Target, the chi subunit of DNA polymerase III from Comamonadaceae: MTEVAFHFNVPDRLAYTCRLVRKAYAAGGRTVVVAPAAQLHALDGALWTFSALDFIPHCLASASADTVARTPVVLSTDALTALPPGQAPAQILVHLGDAVPQGFEQYQRLIELVGTAEDDRAHARQRWRHYAERGYQIKRHDVAAKE

Starting design, a 69-residue minibinder: SKEEVERLMLFIFEFHEGLQSLHKLVERKKEEGDFEMAKKLQEVFDYLVKIFKKNIKIYLFLRKIYIDN

The site centres on a target loop running from Trp48 to Pro57, with Asp44 and the stretch from Ser62 to Thr71 nearby. Two binder helices lie against it. All structures and binding effects here are computed predictions, not experimental findings. Each candidate makes swaps in the incumbent, the best binder so far, and replaces it only by outperforming it.

Binder Met9 rests on target Trp48 and Cys59, Gln20 grazes target Tyr25, and Val49 meets target Ala52. Changing Met9 to Leu, Gln20 to Ile and Val49 to Asp improves binding: agree or disagree?

Agree, as modelled, and this becomes the incumbent. Leu9 makes only glancing contact, Ile20 packs against target Leu53, and Asp49 hydrogen-bonds to the backbone of target Ala52. Either new interaction could help, but the swaps share the credit.

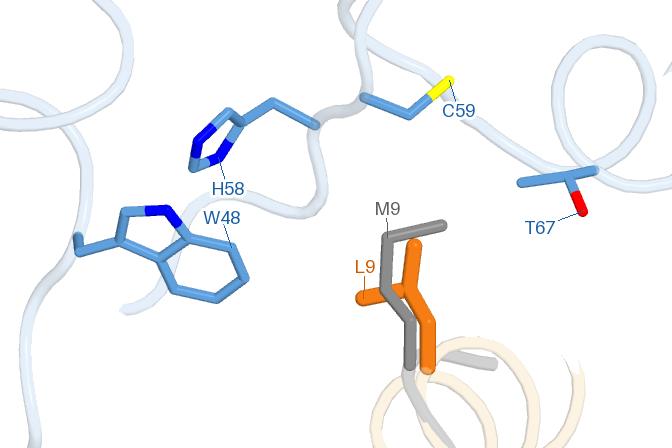
Met9 to Leu beside target Trp48, His58, Cys59 and Thr67, with the old side chain gray, the new one orange and the target blue. In every panel, a dashed line is a polar contact in that particular model; only those that persist from model to model count as bonds in the text.

Suppose binder Phe35, on the second helix with no lasting target contact, changes to Tyr. Would that be an upgrade?

No, the prediction is a wash, and Phe35 stays. Tyr35 also lacks steady contact, so its hydroxyl presumably has nothing to offer.

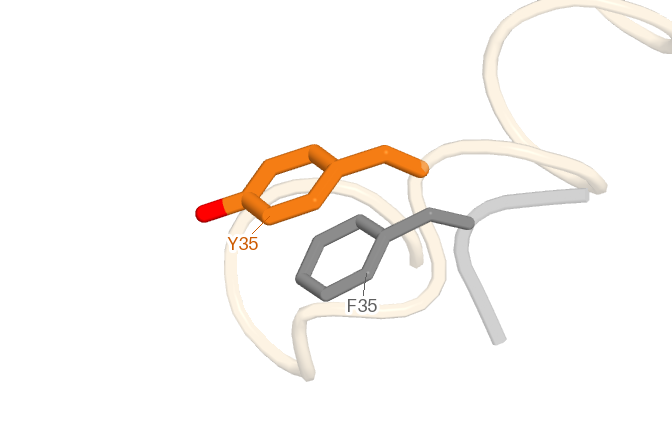
Phe35 to Tyr, with no target residue near enough to draw.

Binder Glu6 touches target Ala63 and hydrogen-bonds to Ser64 and Thr67. Binder Lys53 lies against target Phe50 and Ser51, while Arg63 forms a salt bridge with target Asp44. Are Glu6 to Tyr, Lys53 to Phe and Arg63 to Thr together a gain, a loss or neutral?

A large predicted loss. The binder has no reliable placement, perhaps because polar anchors on both helices go at once.

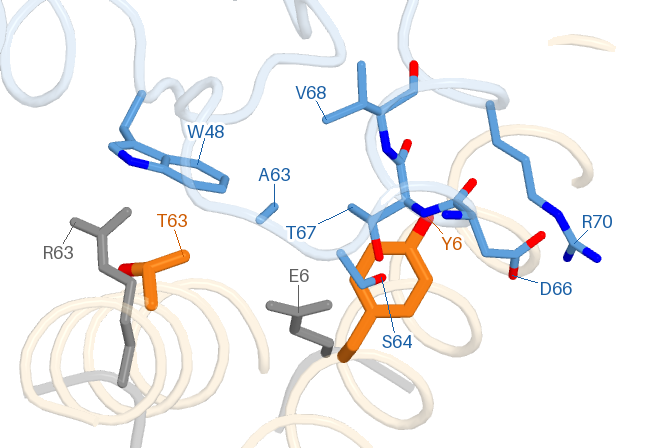
Glu6 to Tyr and Arg63 to Thr, overlaid on the earlier pose near target Trp48, Ala63, Ser64, Thr67 and Arg70.

What is the likely effect of Glu6 to Ala alone, at the binder position that hydrogen-bonds to target Ser64 and Thr67?

A steep fall in predicted binding, with no dependable pose. A methyl group cannot accept hydrogen bonds, which suggests that the carboxylate anchors the first helix.

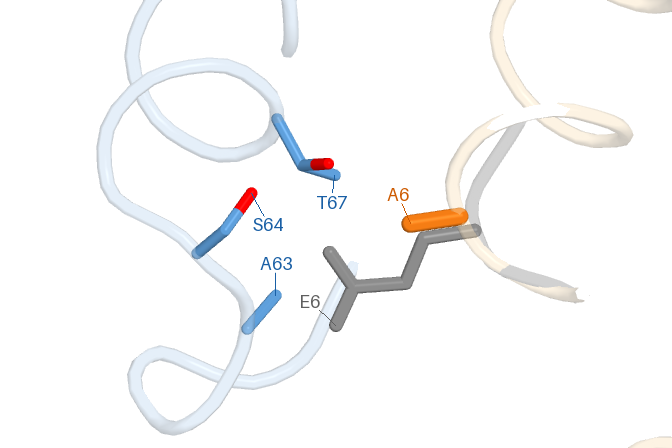
Glu6 to Ala, overlaid on the earlier pose beside target Ala63, Ser64 and Thr67.

Binder Lys57, on the second helix, just brushes target Phe50. Is Lys57 to Glu worth synthesizing for tighter binding?

Yes, it is predicted to bind better and becomes the incumbent. Glu57 settles against target Phe50, though binder Lys53 loses touch with target Ser51. The swap may also relieve repulsion between lysines one helical turn apart.

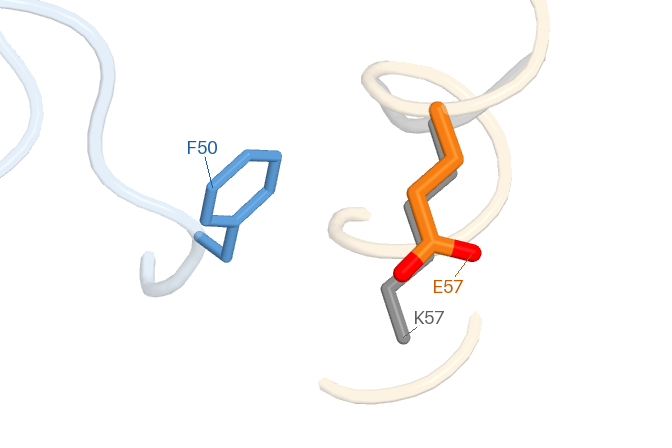
Lys57 to Glu beside target Phe50.

Binder Glu6 holds target Ser64 and Thr67, Phe13 sits on target Phe55, Pro57 and Thr71, and Leu19 touches target Ala52. Glu6 to Leu, Phe13 to Trp and Leu19 to Ile make a better binder: agree or disagree?

Disagree; computed binding is far worse. Trp13 adds target Trp48, His58 and Arg70 and hydrogen-bonds to Thr71. Ile19 keeps its partner, and binder Glu14 gains a salt bridge to target Arg70. Leu6, however, holds nothing steadily, and the extra contacts probably cannot replace that anchor.

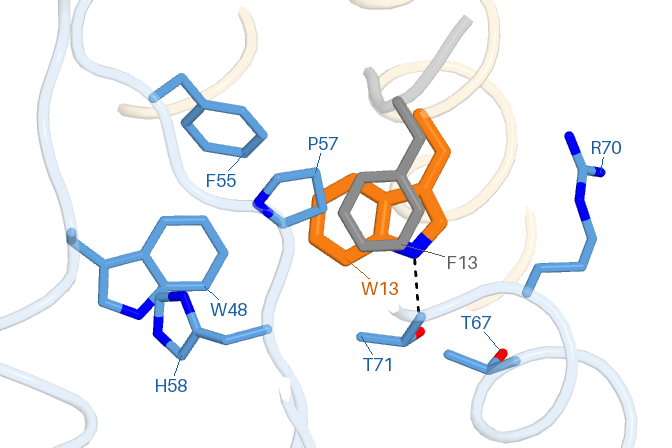
Phe13 to Trp among target Trp48, Phe55, Pro57, His58, Arg70 and Thr71.

Suppose binder Phe52, which covers target Ser51, Ala52 and Phe55, changes to Leu. Is that an upgrade?

No, it is a major predicted downgrade. Leu52 keeps only target Ala52, and binder Asp49 loses a hydrogen bond to target Ser51. Leucine seems too small to span this patch as the flat ring does.

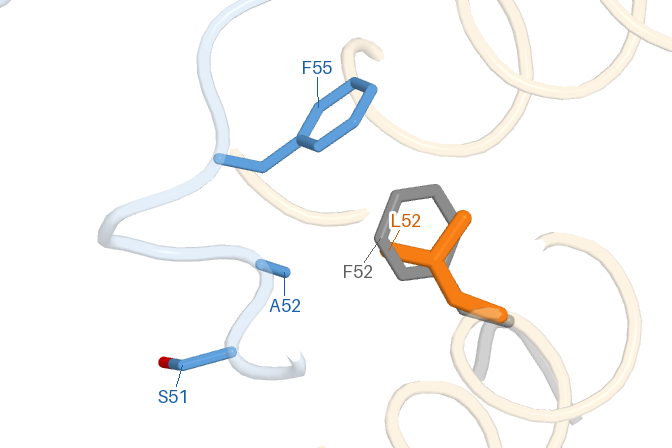
Phe52 to Leu beside target Ser51, Ala52 and Phe55.

Binder Phe13 nestles against target Phe55, Pro57 and Thr71, while Asp49 hydrogen-bonds to target Ser51 and the Ala52 backbone. Would you call Phe13 to Asp with Asp49 to His a gain, a loss or neutral?

A heavy predicted loss, with no convincing pose. Putting a charge on a largely nonpolar patch is probably costly, though His49 may contribute.

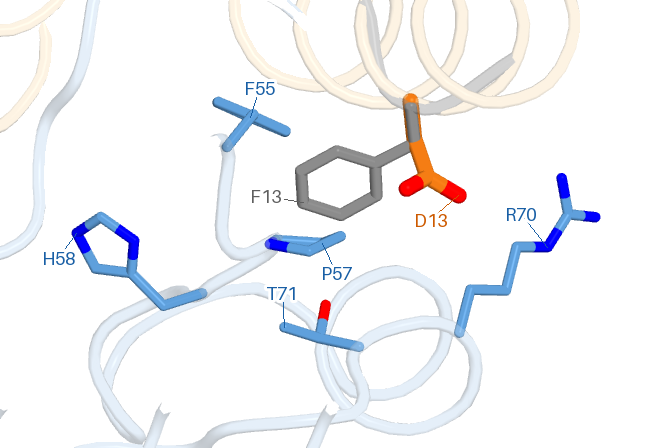
Phe13 to Asp, overlaid on the earlier pose near target Phe55, Pro57, His58, Arg70 and Thr71.

Binder Lys53 and Glu57 both lean on target Phe50. What is the likely effect of Lys53 to Ala with Glu57 to Lys?

Predicted binding improves, giving a new incumbent. Both residues still touch target Phe50, so contacts do not explain the gain. With Lys57 restored, only Ala53 separates this design from the first candidate. Avoiding neighbouring lysines may be what helps, both here and with Glu57.

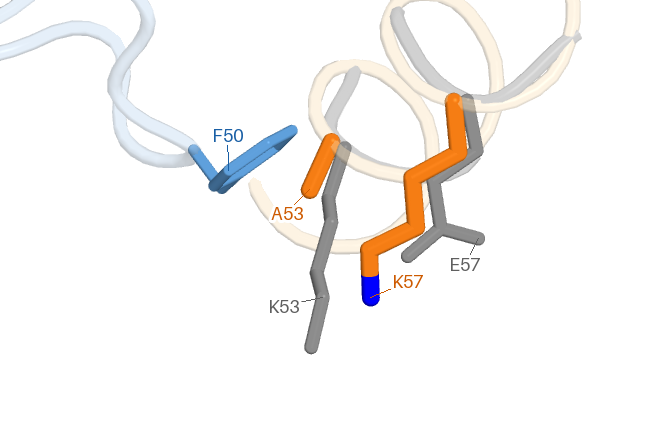
Lys53 to Ala and Glu57 to Lys beside target Phe50.

Binder Phe52 covers target Ser51, Ala52 and Phe55, Ile56 meets target Trp48, Phe50 and Phe55, and Lys57 touches target Phe50. Is a candidate with Phe52 to His, Ile56 to Phe and Lys57 to Val worth making?

No, it is expected to bind far worse. Phe56 and Val57 keep their partners, but His52 loses target Ser51 and binder Tyr59 leaves target Trp48. A more polar ring at 52 or crowding at 56 could be responsible.

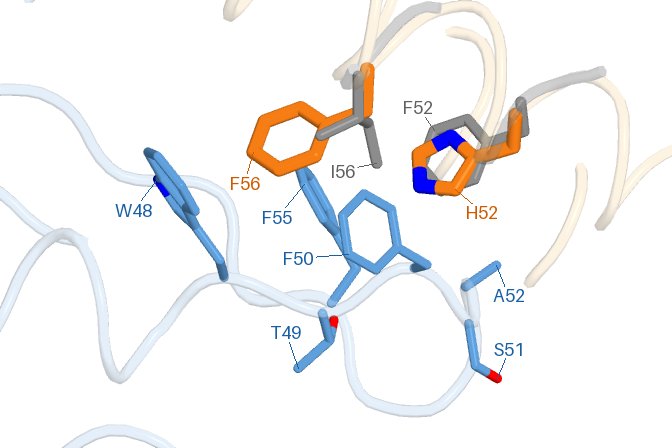
Ile56 to Phe and Phe52 to His near target Trp48, Phe50, Ser51, Ala52 and Phe55.

Binder His16 touches target Tyr25, Ala52, Phe55 and Pro57 and, like binder Asp49, hydrogen-bonds to the target Ala52 backbone. His16 to Phe with Asp49 to Val strengthens binding: agree or disagree?

Disagree; predicted binding is much weaker and the placement is uncertain. Neither new side chain can hydrogen-bond, which may leave the loop backbone unsatisfied.

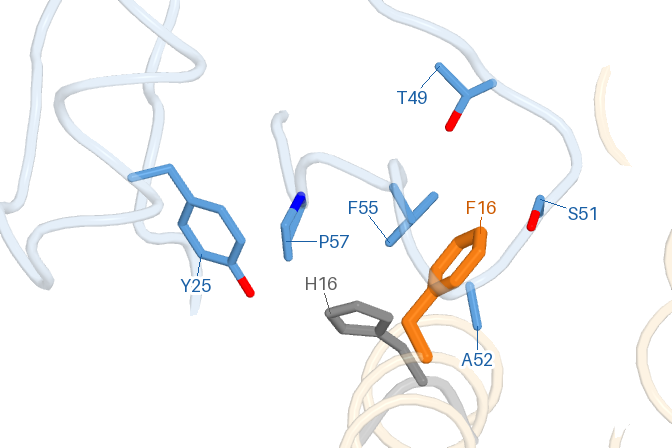
His16 to Phe, overlaid on the earlier pose near target Tyr25, Ser51, Ala52, Phe55 and Pro57.

Binder Lys2 hydrogen-bonds to the backbone of target Ser62, and Glu6 to target Ser64 and Thr67. Suppose the swaps are Lys2 to Ile and Glu6 to Leu. Would binding be upgraded?

No, the model gives a severe downgrade and no trustworthy pose. Hydrocarbon side chains appear to be poor partners for this polar stretch.

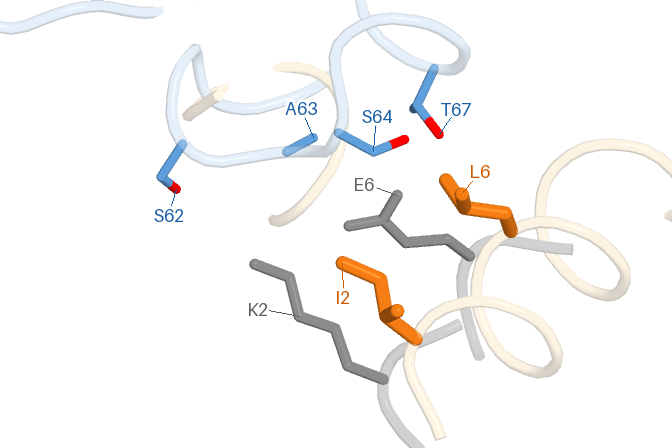
Glu6 to Leu and Lys2 to Ile, overlaid on the earlier pose beside target Ser62, Ala63, Ser64 and Thr67.

Binder Glu6 bonds to target Ser64 and Thr67, His16 to the target Ala52 backbone, and Phe45 rests on target Leu53. Do Glu6 to Ser, His16 to Trp and Phe45 to Tyr amount to a gain, a loss or neither?

A large computed loss, without a settled pose. Serine may be too short and tryptophan too bulky, but their effects cannot be separated.

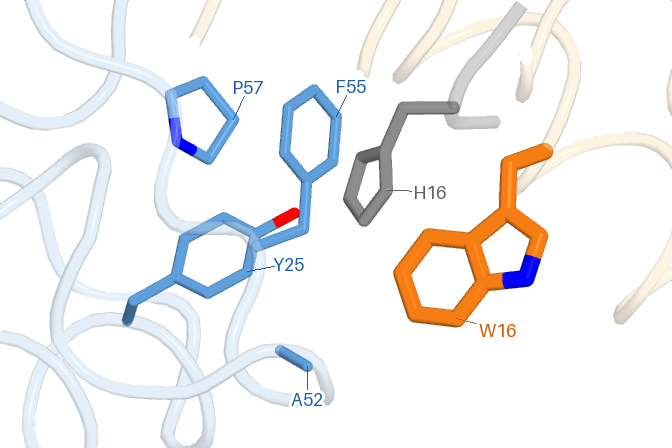
His16 to Trp near target Tyr25, Ala52, Phe55 and Pro57.

Binder Leu60 lies on target Trp48 and Phe50, and Arg63 pairs with target Asp44. What should Leu60 to Ile with Arg63 to Gln do?

Predicted binding hardly changes, so the incumbent stays. Ile60 meets the same rings and Gln63 hydrogen-bonds to target Asp44, suggesting that a neutral donor can stand in for the charge.

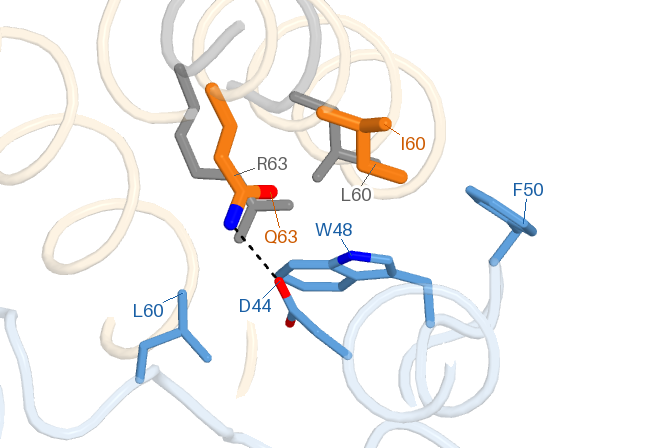
Leu60 to Ile and Arg63 to Gln near target Asp44, Trp48 and Phe50.

Binder Glu6 engages target Ala63, Ser64 and Thr67, Lys57 touches target Phe50, and Leu60 meets target Trp48 and Phe50. Are Glu6 to Asp, Lys57 to Thr and Leu60 to Ile worth making together?

No, predicted binding is worse. Asp6 still hydrogen-bonds to target Ser64 and Thr67 but misses Ala63 and the Ser64 backbone. Thr57 only skims target Phe50, while Ile60 keeps its contacts. Shorter reach at 6 and 57 is a plausible cause.

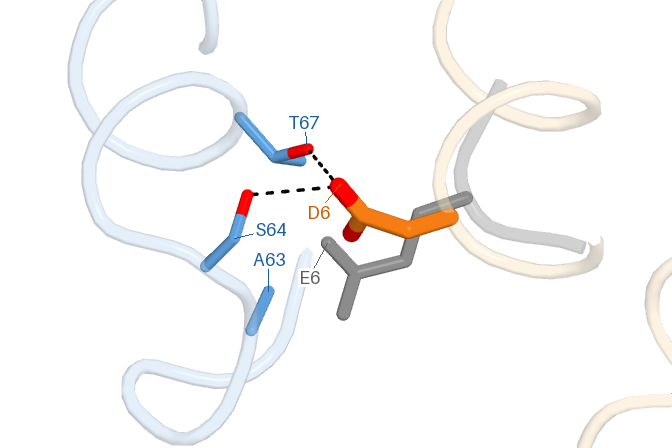
Glu6 to Asp beside target Ala63, Ser64 and Thr67.

Binder Glu6 holds target Ser64 and Thr67, Phe45 touches target Leu53, and Tyr59 leans on target Trp48. Glu6 to Asp, Phe45 to Val and Tyr59 to Arg beat the incumbent: agree or disagree?

Disagree; the prediction is far worse, with no clear placement. Asp6 allowed a pose in the previous candidate, so losing the aromatic rings probably adds to the damage.

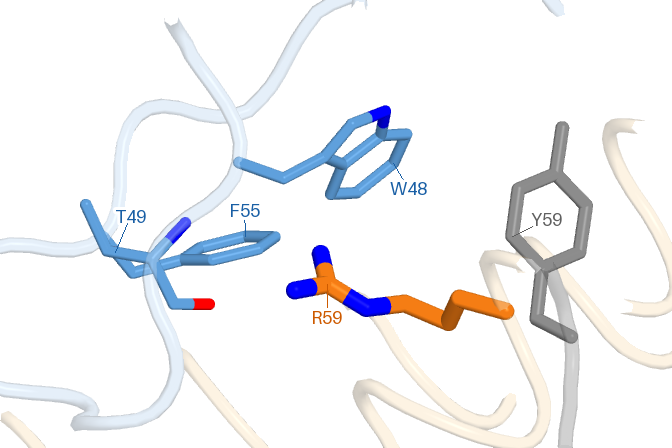
Tyr59 to Arg, overlaid on the earlier pose near target Trp48, Thr49 and Phe55.

Binder Leu10 packs against target Thr67 and Arg70, and Ile56 against target Trp48, Phe50 and Phe55. Suppose the swaps are Leu10 to Met and Ile56 to Leu. Is that an upgrade?

No, modelled binding is about equal, and the incumbent stays. Both keep their partners, probably because size and hydrophobicity change little. A few other contacts lapse without evident cost, including the hydrogen bond from binder Asp49 to target Ser51.

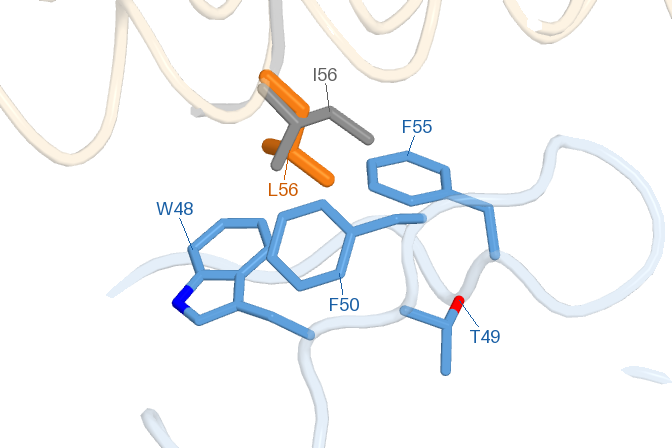
Ile56 to Leu near target Trp48, Thr49, Phe50 and Phe55.

The best design carries Met9 to Leu, Gln20 to Ile, Val49 to Asp and Lys53 to Ala. It has a confidently modelled interface and is predicted to bind far better than the start.

Its sequence: SKEEVERLLLFIFEFHEGLISLHKLVERKKEEGDFEMAKKLQEVFDYLDKIFAKNIKIYLFLRKIYIDN

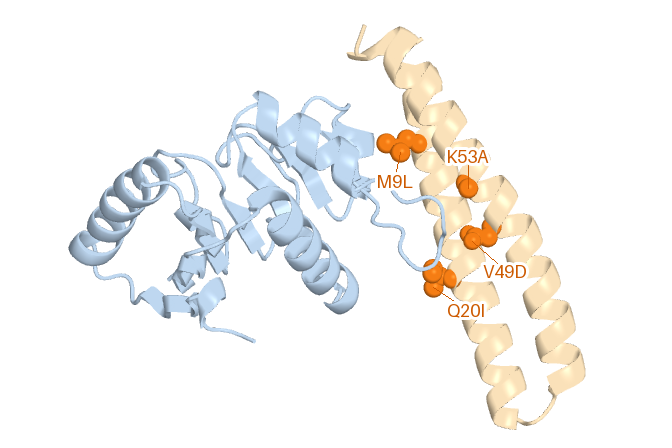
The final complex, with the target pale blue, the binder pale orange and the changed side chains as orange spheres.

The predictions favor a binder with hydrophobic packing along the target loop, held by well-placed hydrogen bonds. Single swaps support Glu6, reaching target Ser64 and Thr67, and Phe52, spanning target Ser51, Ala52 and Phe55. Combined swaps less directly support an aromatic at 13, Ile20 against target Leu53, and His16 and Asp49 at the target Ala52 backbone.

Binder positions 10, 56 and 60 accept similar-sized nonpolar side chains, and 63 can offer Arg or Gln to target Asp44. The predictions argue against shortening Glu6 or making it nonpolar, shrinking Phe52, and keeping lysines at both 53 and 57. Charge at 13 and removal of the rings at 45 and 59 also look risky.